Mutations in a minibinder designed against HndB

The target was the bacterial NADP-reducing hydrogenase subunit HndB.

Target sequence: MAKLTREDLAKIKQDAVEAEKNWIKVGYSSCGIAAGAQEIFNVLREEARKHNADIEIKKCGCVGMCSAEPIVEVCVKGLPRVHYGKVDRETAVKIIEDHVCGKLLVNDHVMGIQG

Starting binder sequence: PSEEEKRELITYELREMYREGFFAEMIRLRKKGEIKEINMEETVKRADADFERHIEEFIEKYGVED

Predicted structure:
Amino acid sequence: MAKLTREDLAKIKQDAVEAEKNWIKVGYSSCGIAAGAQEIFNVLREEARKHNADIEIKKCGCVGMCSAEPIVEVCVKGLPRVHYGKVDRETAVKIIEDHVCGKLLVNDHVMGIQG
Amino acid sequence: PSEEEKRELITYELREMYREGFFAEMIRLRKKGEIKEINMEETVKRADADFERHIEEFIEKYGVED
């Protein structure tokens, strides 16, 4: 049962490198923009500034489930990466206050966790 | 990649898989109303501690041999 391929190892290495940084990615596909991703991006930036959170907030075009948009992926060093879906203003505030600052998983919007 | 690097990457991935299992259980408990909050740092600490107790077993089962 030797299960890991060379491709698997390369992916693991890339994931490990990204996990050493604090960042949030907001999905900016055309469906995500139509669902309000611009507003969510602005809320996340303002809340991060208000709390002096050391976290980079970026736009990403590579997430494409329109029914779950806006989608926000959160990576805090030492914690699993979390995809939140259908993110509204209240959820975006909780992402900064609870997840980033408080290390508490935000309820009811989790789409997935990657370790 | 060197054998040492391979072992490090495999250990990293197995640790991530172990953490994901703990979080899945915590999310299940929250949905049932048995807990109200999931402290991510405490959950990671518990998962890592349990993983460390079984690290050799996990690496042998899923990893590449030296």

All structures and effects described here came from computation, and none was measured experimentally.

The first candidate carried Lys6Asp, in the binder's first helix, and ranked better than the starting design. The lysine had packed against target Leu9. Aspartate kept that contact and added a salt bridge to target Arg6, so the gain probably came from replacing a like charge with a complementary one. Elsewhere, binder Arg19 gained packing on target Gly115, while binder Val44 lost its contact with target Pro80. This candidate became the reference, the best design so far and the basis for further mutations.

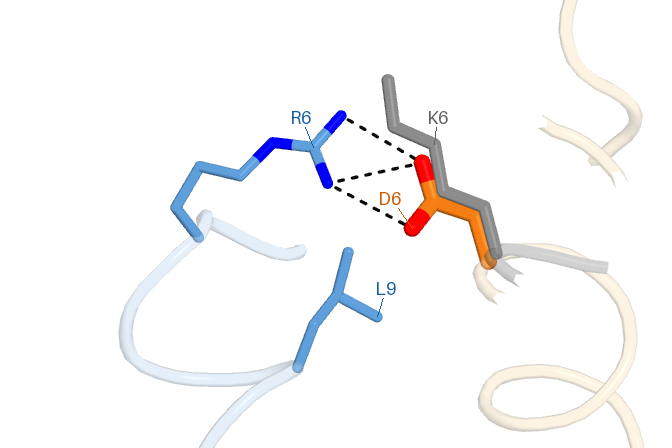
Lys6Asp is shown with target Arg6 and Leu9, with the old side chain in gray, the new one in orange and target residues in blue. In every panel, a dashed line is a polar contact in that particular model; the text counts only contacts that most of the models share.

With Arg19Lys, farther along the same helix, the modelled interaction got weaker. Both side chains packed on Gly115, the last residue of the target chain, and hydrogen-bonded to its backbone, so the contacts did not explain the difference. Arginine's broad guanidinium group may have suited this chain end better than lysine's compact amine, despite their equal charge.

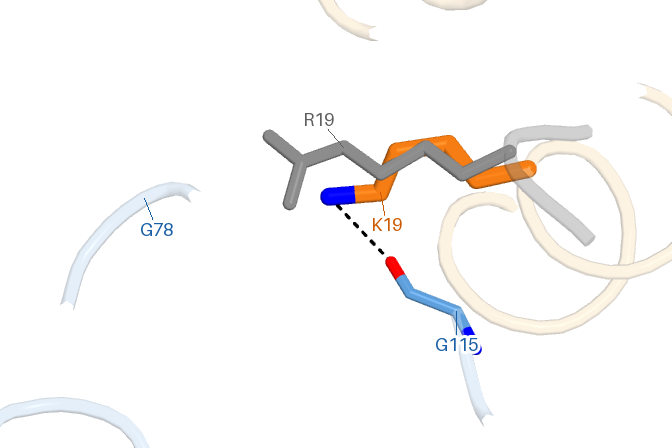
Arg19Lys is shown with target Gly78 and Gly115.

Arg19Tyr ranked lower than the reference. The tyrosine found no lasting partner, and both the hydrogen bond and the packing at target Gly115 disappeared. Binder Ile10, Glu37 and Met40 picked up contacts with target Leu4, Leu104 and Pro80, respectively, but these apparently did not make up for the loss. Arginine stayed at position 19.

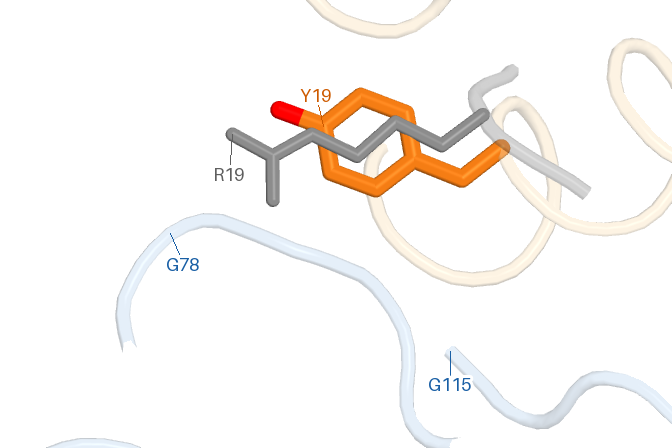
Arg19Tyr is shown with target Gly78 and Gly115.

The combination of Leu9Pro, Glu20Phe and Arg30Met ranked far worse, and the binder could no longer be placed reliably on the target. All three positions lay in the first helix. In the reference, binder Leu9 rested against target Leu9, Ile12 and Lys13, Glu20 lay against target Gln114 and hydrogen-bonded to the Gly115 backbone, and Arg30 touched target Asn107. Proline tends to disrupt helices, and the other two mutations put nonpolar groups beside polar partners. Any of these could have contributed, and the set was discarded.

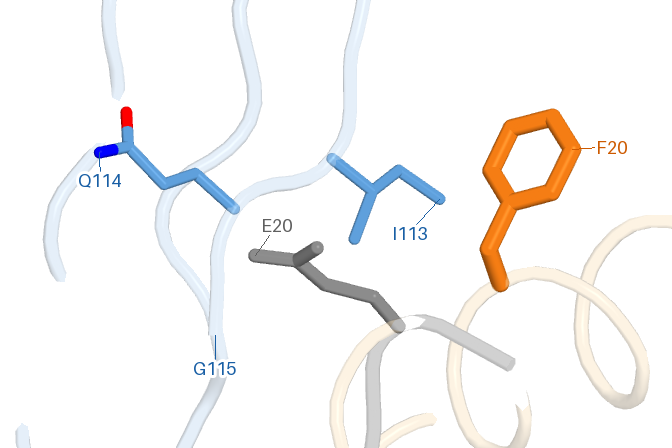
Glu20Phe is shown with target Ile113, Gln114 and Gly115.

Lys36Arg, in the loop between the binder's helices, left the ranking essentially unchanged. Either side chain only grazed target Asn107. Exchanging one long cation for another at the margin of the interface apparently mattered little, and the reference kept its lysine.

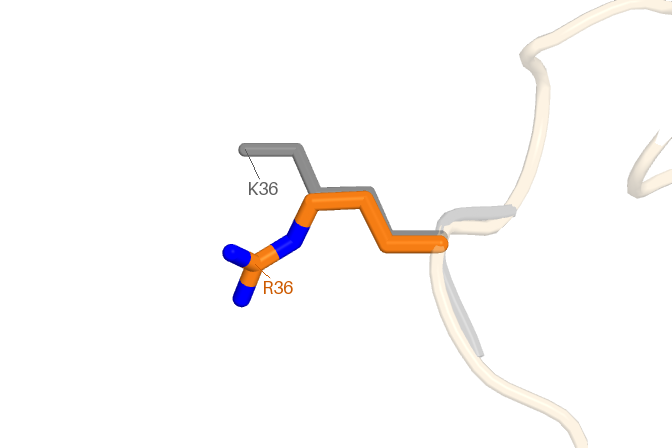
Lys36Arg is shown with no target residue near enough to be drawn.

Pro1Tyr, at the binder's amino terminus, was predicted to impair binding. Proline had only brushed target Arg6, whereas tyrosine lay against Leu9, Ala10 and Lys13 of the target helix. The added contact did not account for the result, and showed that touching more of the target need not improve a design. The mutation was dropped.

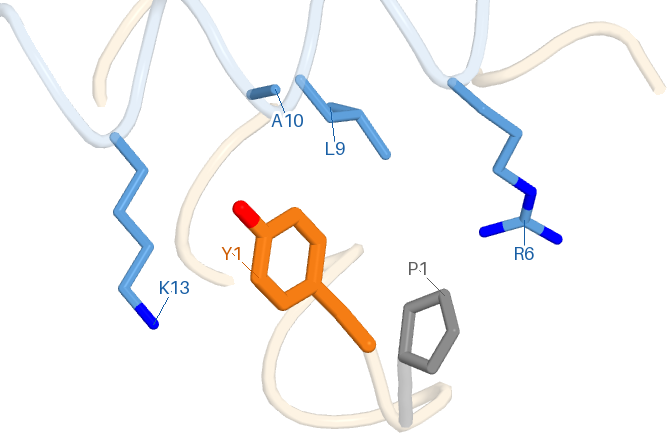
Pro1Tyr is shown with target Arg6, Leu9, Ala10 and Lys13.

A candidate with Lys61Arg, late in the binder's second helix, ranked about level with the reference. Arginine packed on target Met1, which lysine had scarcely reached. Chain ends are often mobile, which may be why closer contact there brought no benefit. The mutation was not retained.

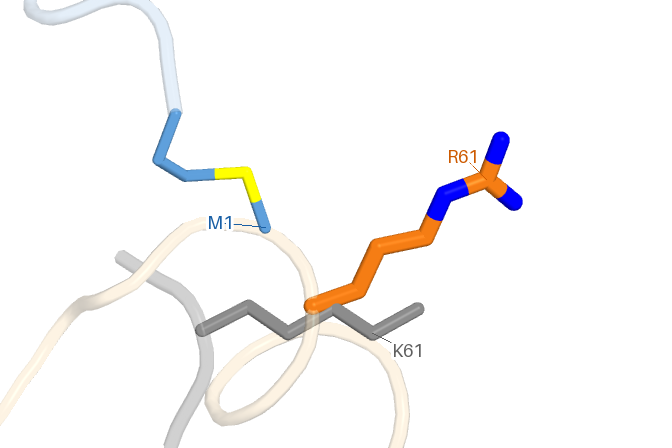
Lys61Arg is shown with target Met1.

Glu37Arg, in the binder's connecting loop, made the modelled interaction stronger. Glutamate had made only glancing contact with target Leu104. Arginine packed against that leucine, hydrogen-bonded to the backbone of target Leu105 and formed a salt bridge with target Asp98. The backbone of neighboring binder Lys36 also gained a hydrogen bond to target Asn107. Arginine seemed well matched to this site, offering an aliphatic stem to the leucine and a positive, hydrogen-donating tip to the polar groups. The candidate became the new reference, carrying Asp6 and Arg37.

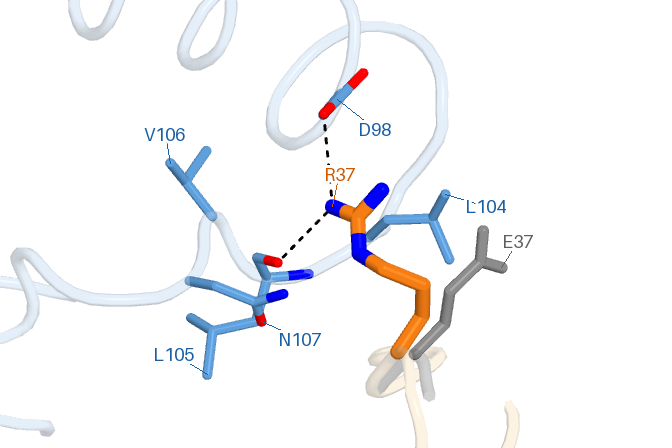
Glu37Arg is shown with target Asp98, Leu104, Leu105, Val106 and Asn107.

The next candidate, Phe23Tyr in the first helix, ranked worse. Both rings packed on target Pro80 and Ile113, so no lost contact explained the decline. A plausible cause was the added hydroxyl, which would be costly to bury against a nonpolar patch without a hydrogen-bonding partner. Phenylalanine was kept.

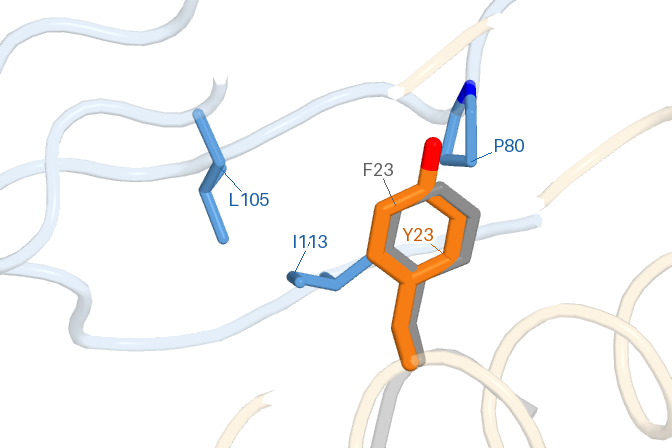
Phe23Tyr is shown with target Pro80, Leu105 and Ile113.

Together, Phe23Leu, Lys61Leu and Glu65Asp made no appreciable difference to the ranking. Leu23 preserved the packing on target Pro80 and Ile113, while Leu61 hardly reached target Met1, which the lysine had contacted in this reference. Asp65, like the glutamate, lay against target Lys3 and made a backbone hydrogen bond with target Leu4. Binder Arg19 and Glu20 lost packing on target Gly115, while Glu20 and binder Asn39 gained it on target Ile113 and Leu104, respectively. The result suggested that position 23 needed a nonpolar group more than a ring, although opposing effects could have cancelled. The reference was unchanged.

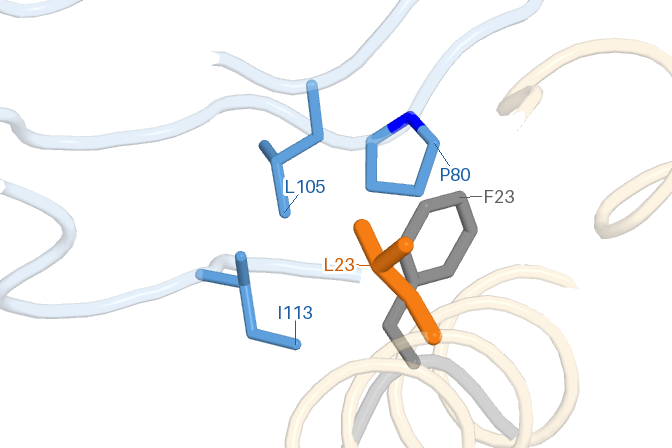
Phe23Leu is shown with target Pro80, Leu105 and Ile113.

Arg19Glu was predicted to impair binding severely. In place of arginine's contact with target Gly115, glutamate packed on target Pro80 and Arg81, forming a salt bridge and a backbone hydrogen bond with the latter. The binder as a whole shifted. Its Arg7 and Leu14 met target Ile12 and its Arg15 paired with target Glu20, but the salt bridges from binder Glu5 to target Lys13 and from binder Asp6 to target Arg6 were lost. The new ion pairs thus seemed to come at the expense of a better overall fit. Like lysine and tyrosine, glutamate was passed over in favor of arginine.

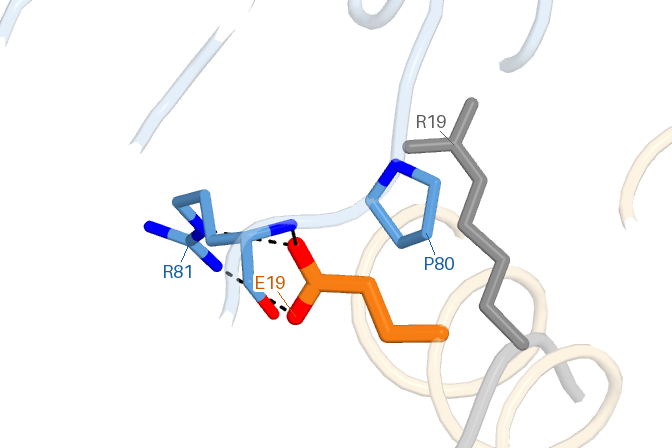
Arg19Glu is shown with target Pro80 and Arg81, with the old binder superimposed on the new pose.

Lys36Asp ranked much the same as the reference. The hydrogen bond to target Asn107 came from the binder's backbone and survived the charge reversal. Near the binder's carboxyl end, Val64 lost its packing on target Leu9 and Glu65 its backbone bond to target Leu4, without evident cost. Position 36 appeared indifferent to the side chains tried, and lysine remained.

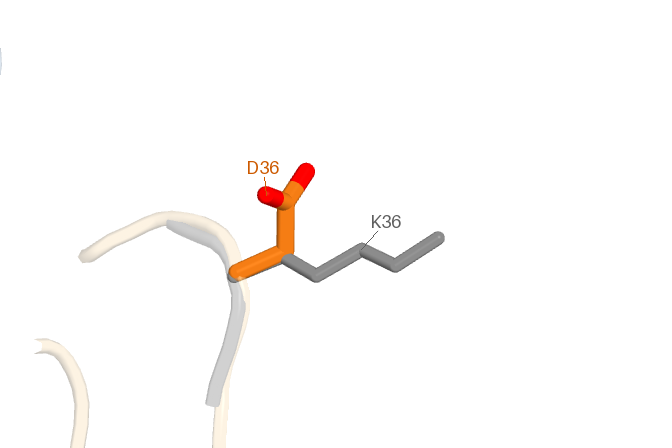
Lys36Asp is shown with no target residue close enough to appear.

Shortening a loop side chain with Ile38Val had no clear effect on predicted binding. Valine, like isoleucine, packed on target Leu105 and formed a backbone-to-backbone hydrogen bond with it. Both residues are hydrophobic and beta-branched, and the extra carbon of isoleucine appeared dispensable. The candidate did not replace the reference.

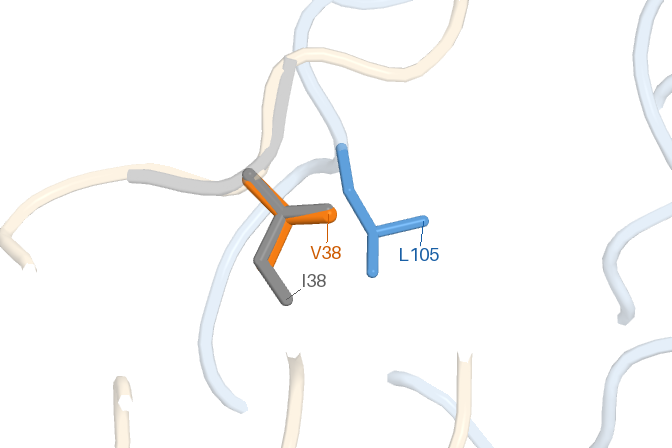
Ile38Val is shown with target Leu105.

A candidate combining Glu20Gln, Tyr62Trp and Gly63Lys ranked on a par with the reference. Gln20 still lay against target Gln114 and Gly115 but lacked glutamate's hydrogen bond to the Gly115 backbone. In the second helix, Trp62 packed on target Ala2 and Leu4, whereas tyrosine had rested on Met1. Lys63 packed on target Met1 and made backbone hydrogen bonds with Ala2 and Leu4, where glycine had only skimmed Lys3 and Leu4. Binder Ile10 also reached target Leu4. Gains at one end of the target may have offset a loss at the other, but the effects could not be separated, and none of the mutations was adopted.

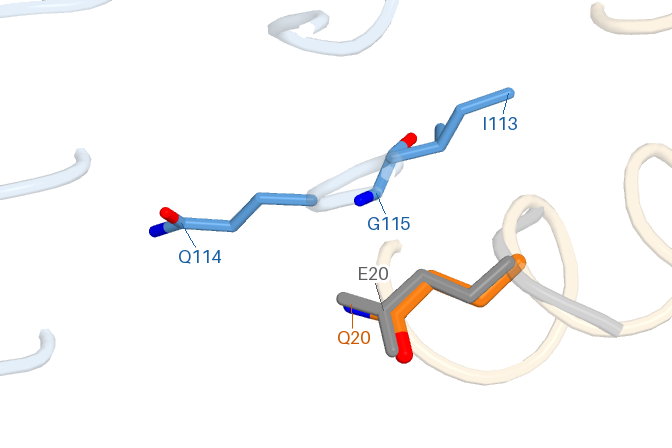
Glu20Gln is shown with target Ile113, Gln114 and Gly115.

With Phe58Leu, in the second helix, the modelled interaction was about as strong as before. Neither residue made persistent contact with the target, and the smaller hydrophobic side chain was apparently accommodated within the binder. The reference retained Phe58.

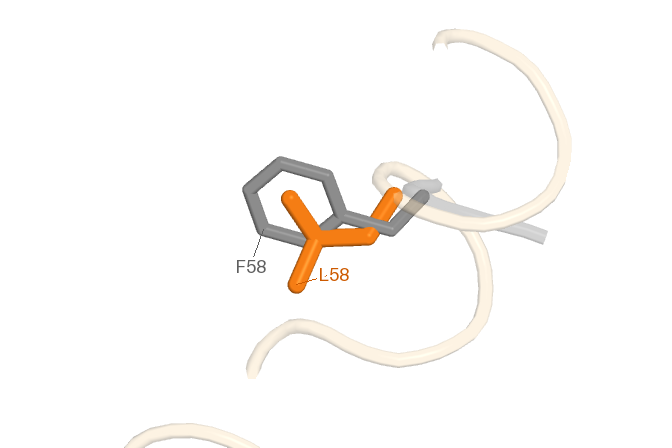
Phe58Leu is shown with no target residue within drawing range.

The set of Glu13Arg, Ile38Val and Arg53Lys ranked higher than the reference. In the first helix, Arg13 packed on target Ile12 as glutamate had. Val38 kept the packing and backbone bond with target Leu105, and position 53, in the second helix, stayed clear of the target with either residue. Binder Lys36 lost its backbone bond to target Asn107. These contacts offered no explanation for the gain. Ile38Val had been neutral alone, which made the charge reversal at position 13 a plausible contributor, but that mutation was never isolated. All three passed into the new reference.

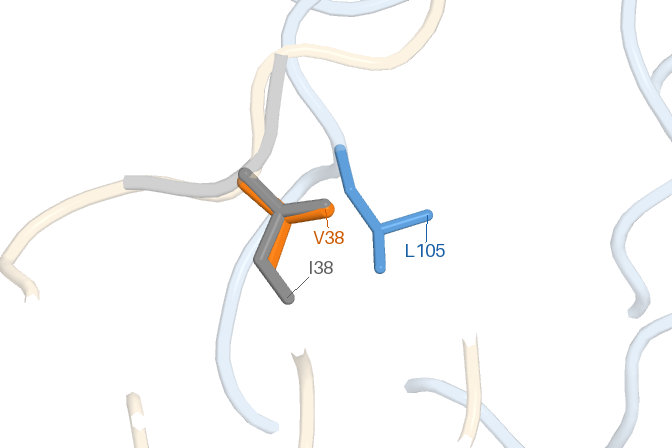
Ile38Val is shown beside target Leu105.

Introducing Glu16Asn, Phe23Tyr and Arg30His into the first helix made the modelled interaction much weaker. Asn16 kept glutamate's packing on target Gly115, although binder Arg19 lost its own, and Tyr23 still lay on target Pro80 and Ile113. In this reference, Arg30 hydrogen-bonded to target Asn107 and formed a salt bridge with target Asp108. The shorter, largely uncharged histidine kept only packing on Asn107. The lost polar bonds probably added to the penalty already seen for Phe23Tyr alone, though each mutation's share was unknown. The set was not carried forward.

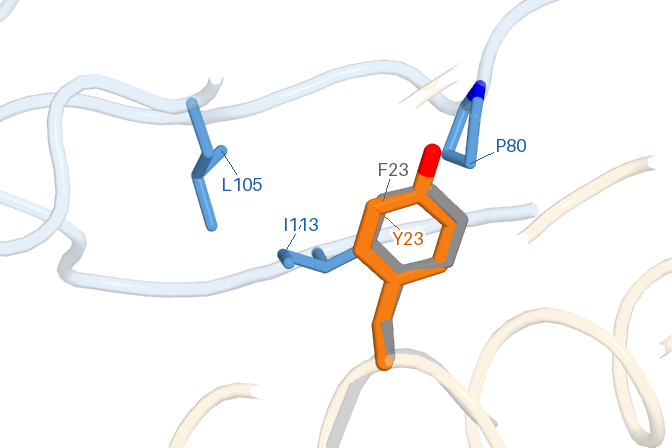
Phe23Tyr is shown beside target Pro80, Leu105 and Ile113.

Glu16Arg on its own ranked lower. Arginine packed on target Gly115 as glutamate had, and binder Ile27 gained contact with target Ile113, but binder Arg19 lost its hydrogen bond to the Gly115 backbone. Positions 16 and 19 lay about one helical turn apart, so glutamate may have helped orient Arg19, whereas another arginine would repel it. Glu16 was retained.

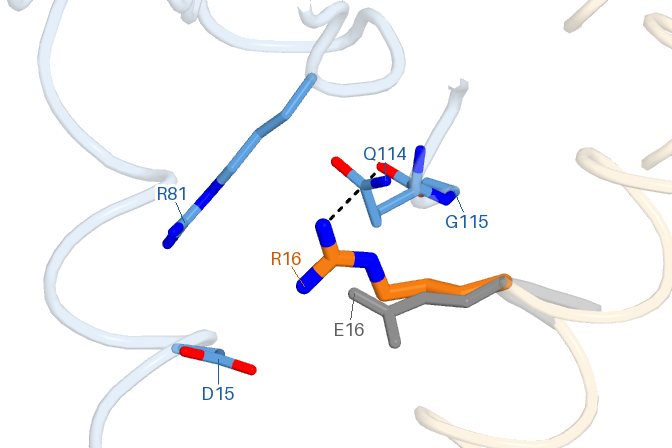
Glu16Arg is shown with target Asp15, Arg81, Gln114 and Gly115.

The best design overall carried Lys6Asp, Glu13Arg, Glu37Arg, Ile38Val and Arg53Lys. It ranked far above the starting design, and its interface was predicted with confidence.

Final binder sequence: PSEEEDRELITYRLREMYREGFFAEMIRLRKKGEIKRVNMEETVKRADADFEKHIEEFIEKYGVED

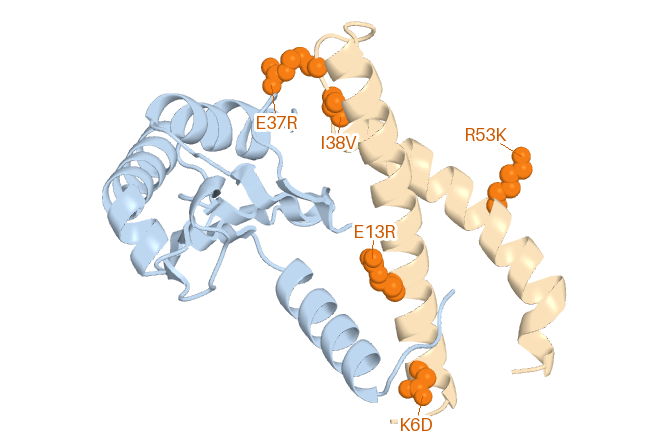
The final complex is shown with the target in pale blue, the binder in pale orange and the side chains that differ from the start as orange spheres.

The predictions favored a binder that combined nonpolar packing with well-placed charges. Along the target's first helix, binder Glu5 and Asp6 supplied acidic partners for Lys13 and Arg6, while binder Leu9, Tyr12 and Arg13 covered target Leu9, Ile12 and Ala16. At target Gly115, arginine was preferred at binder position 19 over every alternative tried, flanked by Glu16 and Glu20. Target Pro80 and Ile113 suited a nonpolar side chain at position 23, either phenylalanine or perhaps leucine.

Around the target loop from Lys103 to Asp108, the models favored arginine at binder position 37, reaching target Asp98, and probably at position 30, reaching Asp108. Either valine or isoleucine served at position 38, whose backbone paired with target Leu105. Binder Ile27, Met40 and Val44 added hydrophobic packing across target Leu105, Leu79 and Pro80, and Met40 also bonded to the Lys103 backbone, although these positions were never varied.

The predictions argued against replacing binder Arg19, placing arginine at position 16 or putting tyrosine at position 1 or 23, and, less directly, against proline within the first helix. Mutations at positions 36, 58 and 61 made little difference. Added contact alone was a poor guide, and the clearest single gains came from turning a like charge into one that paired with its target neighbor.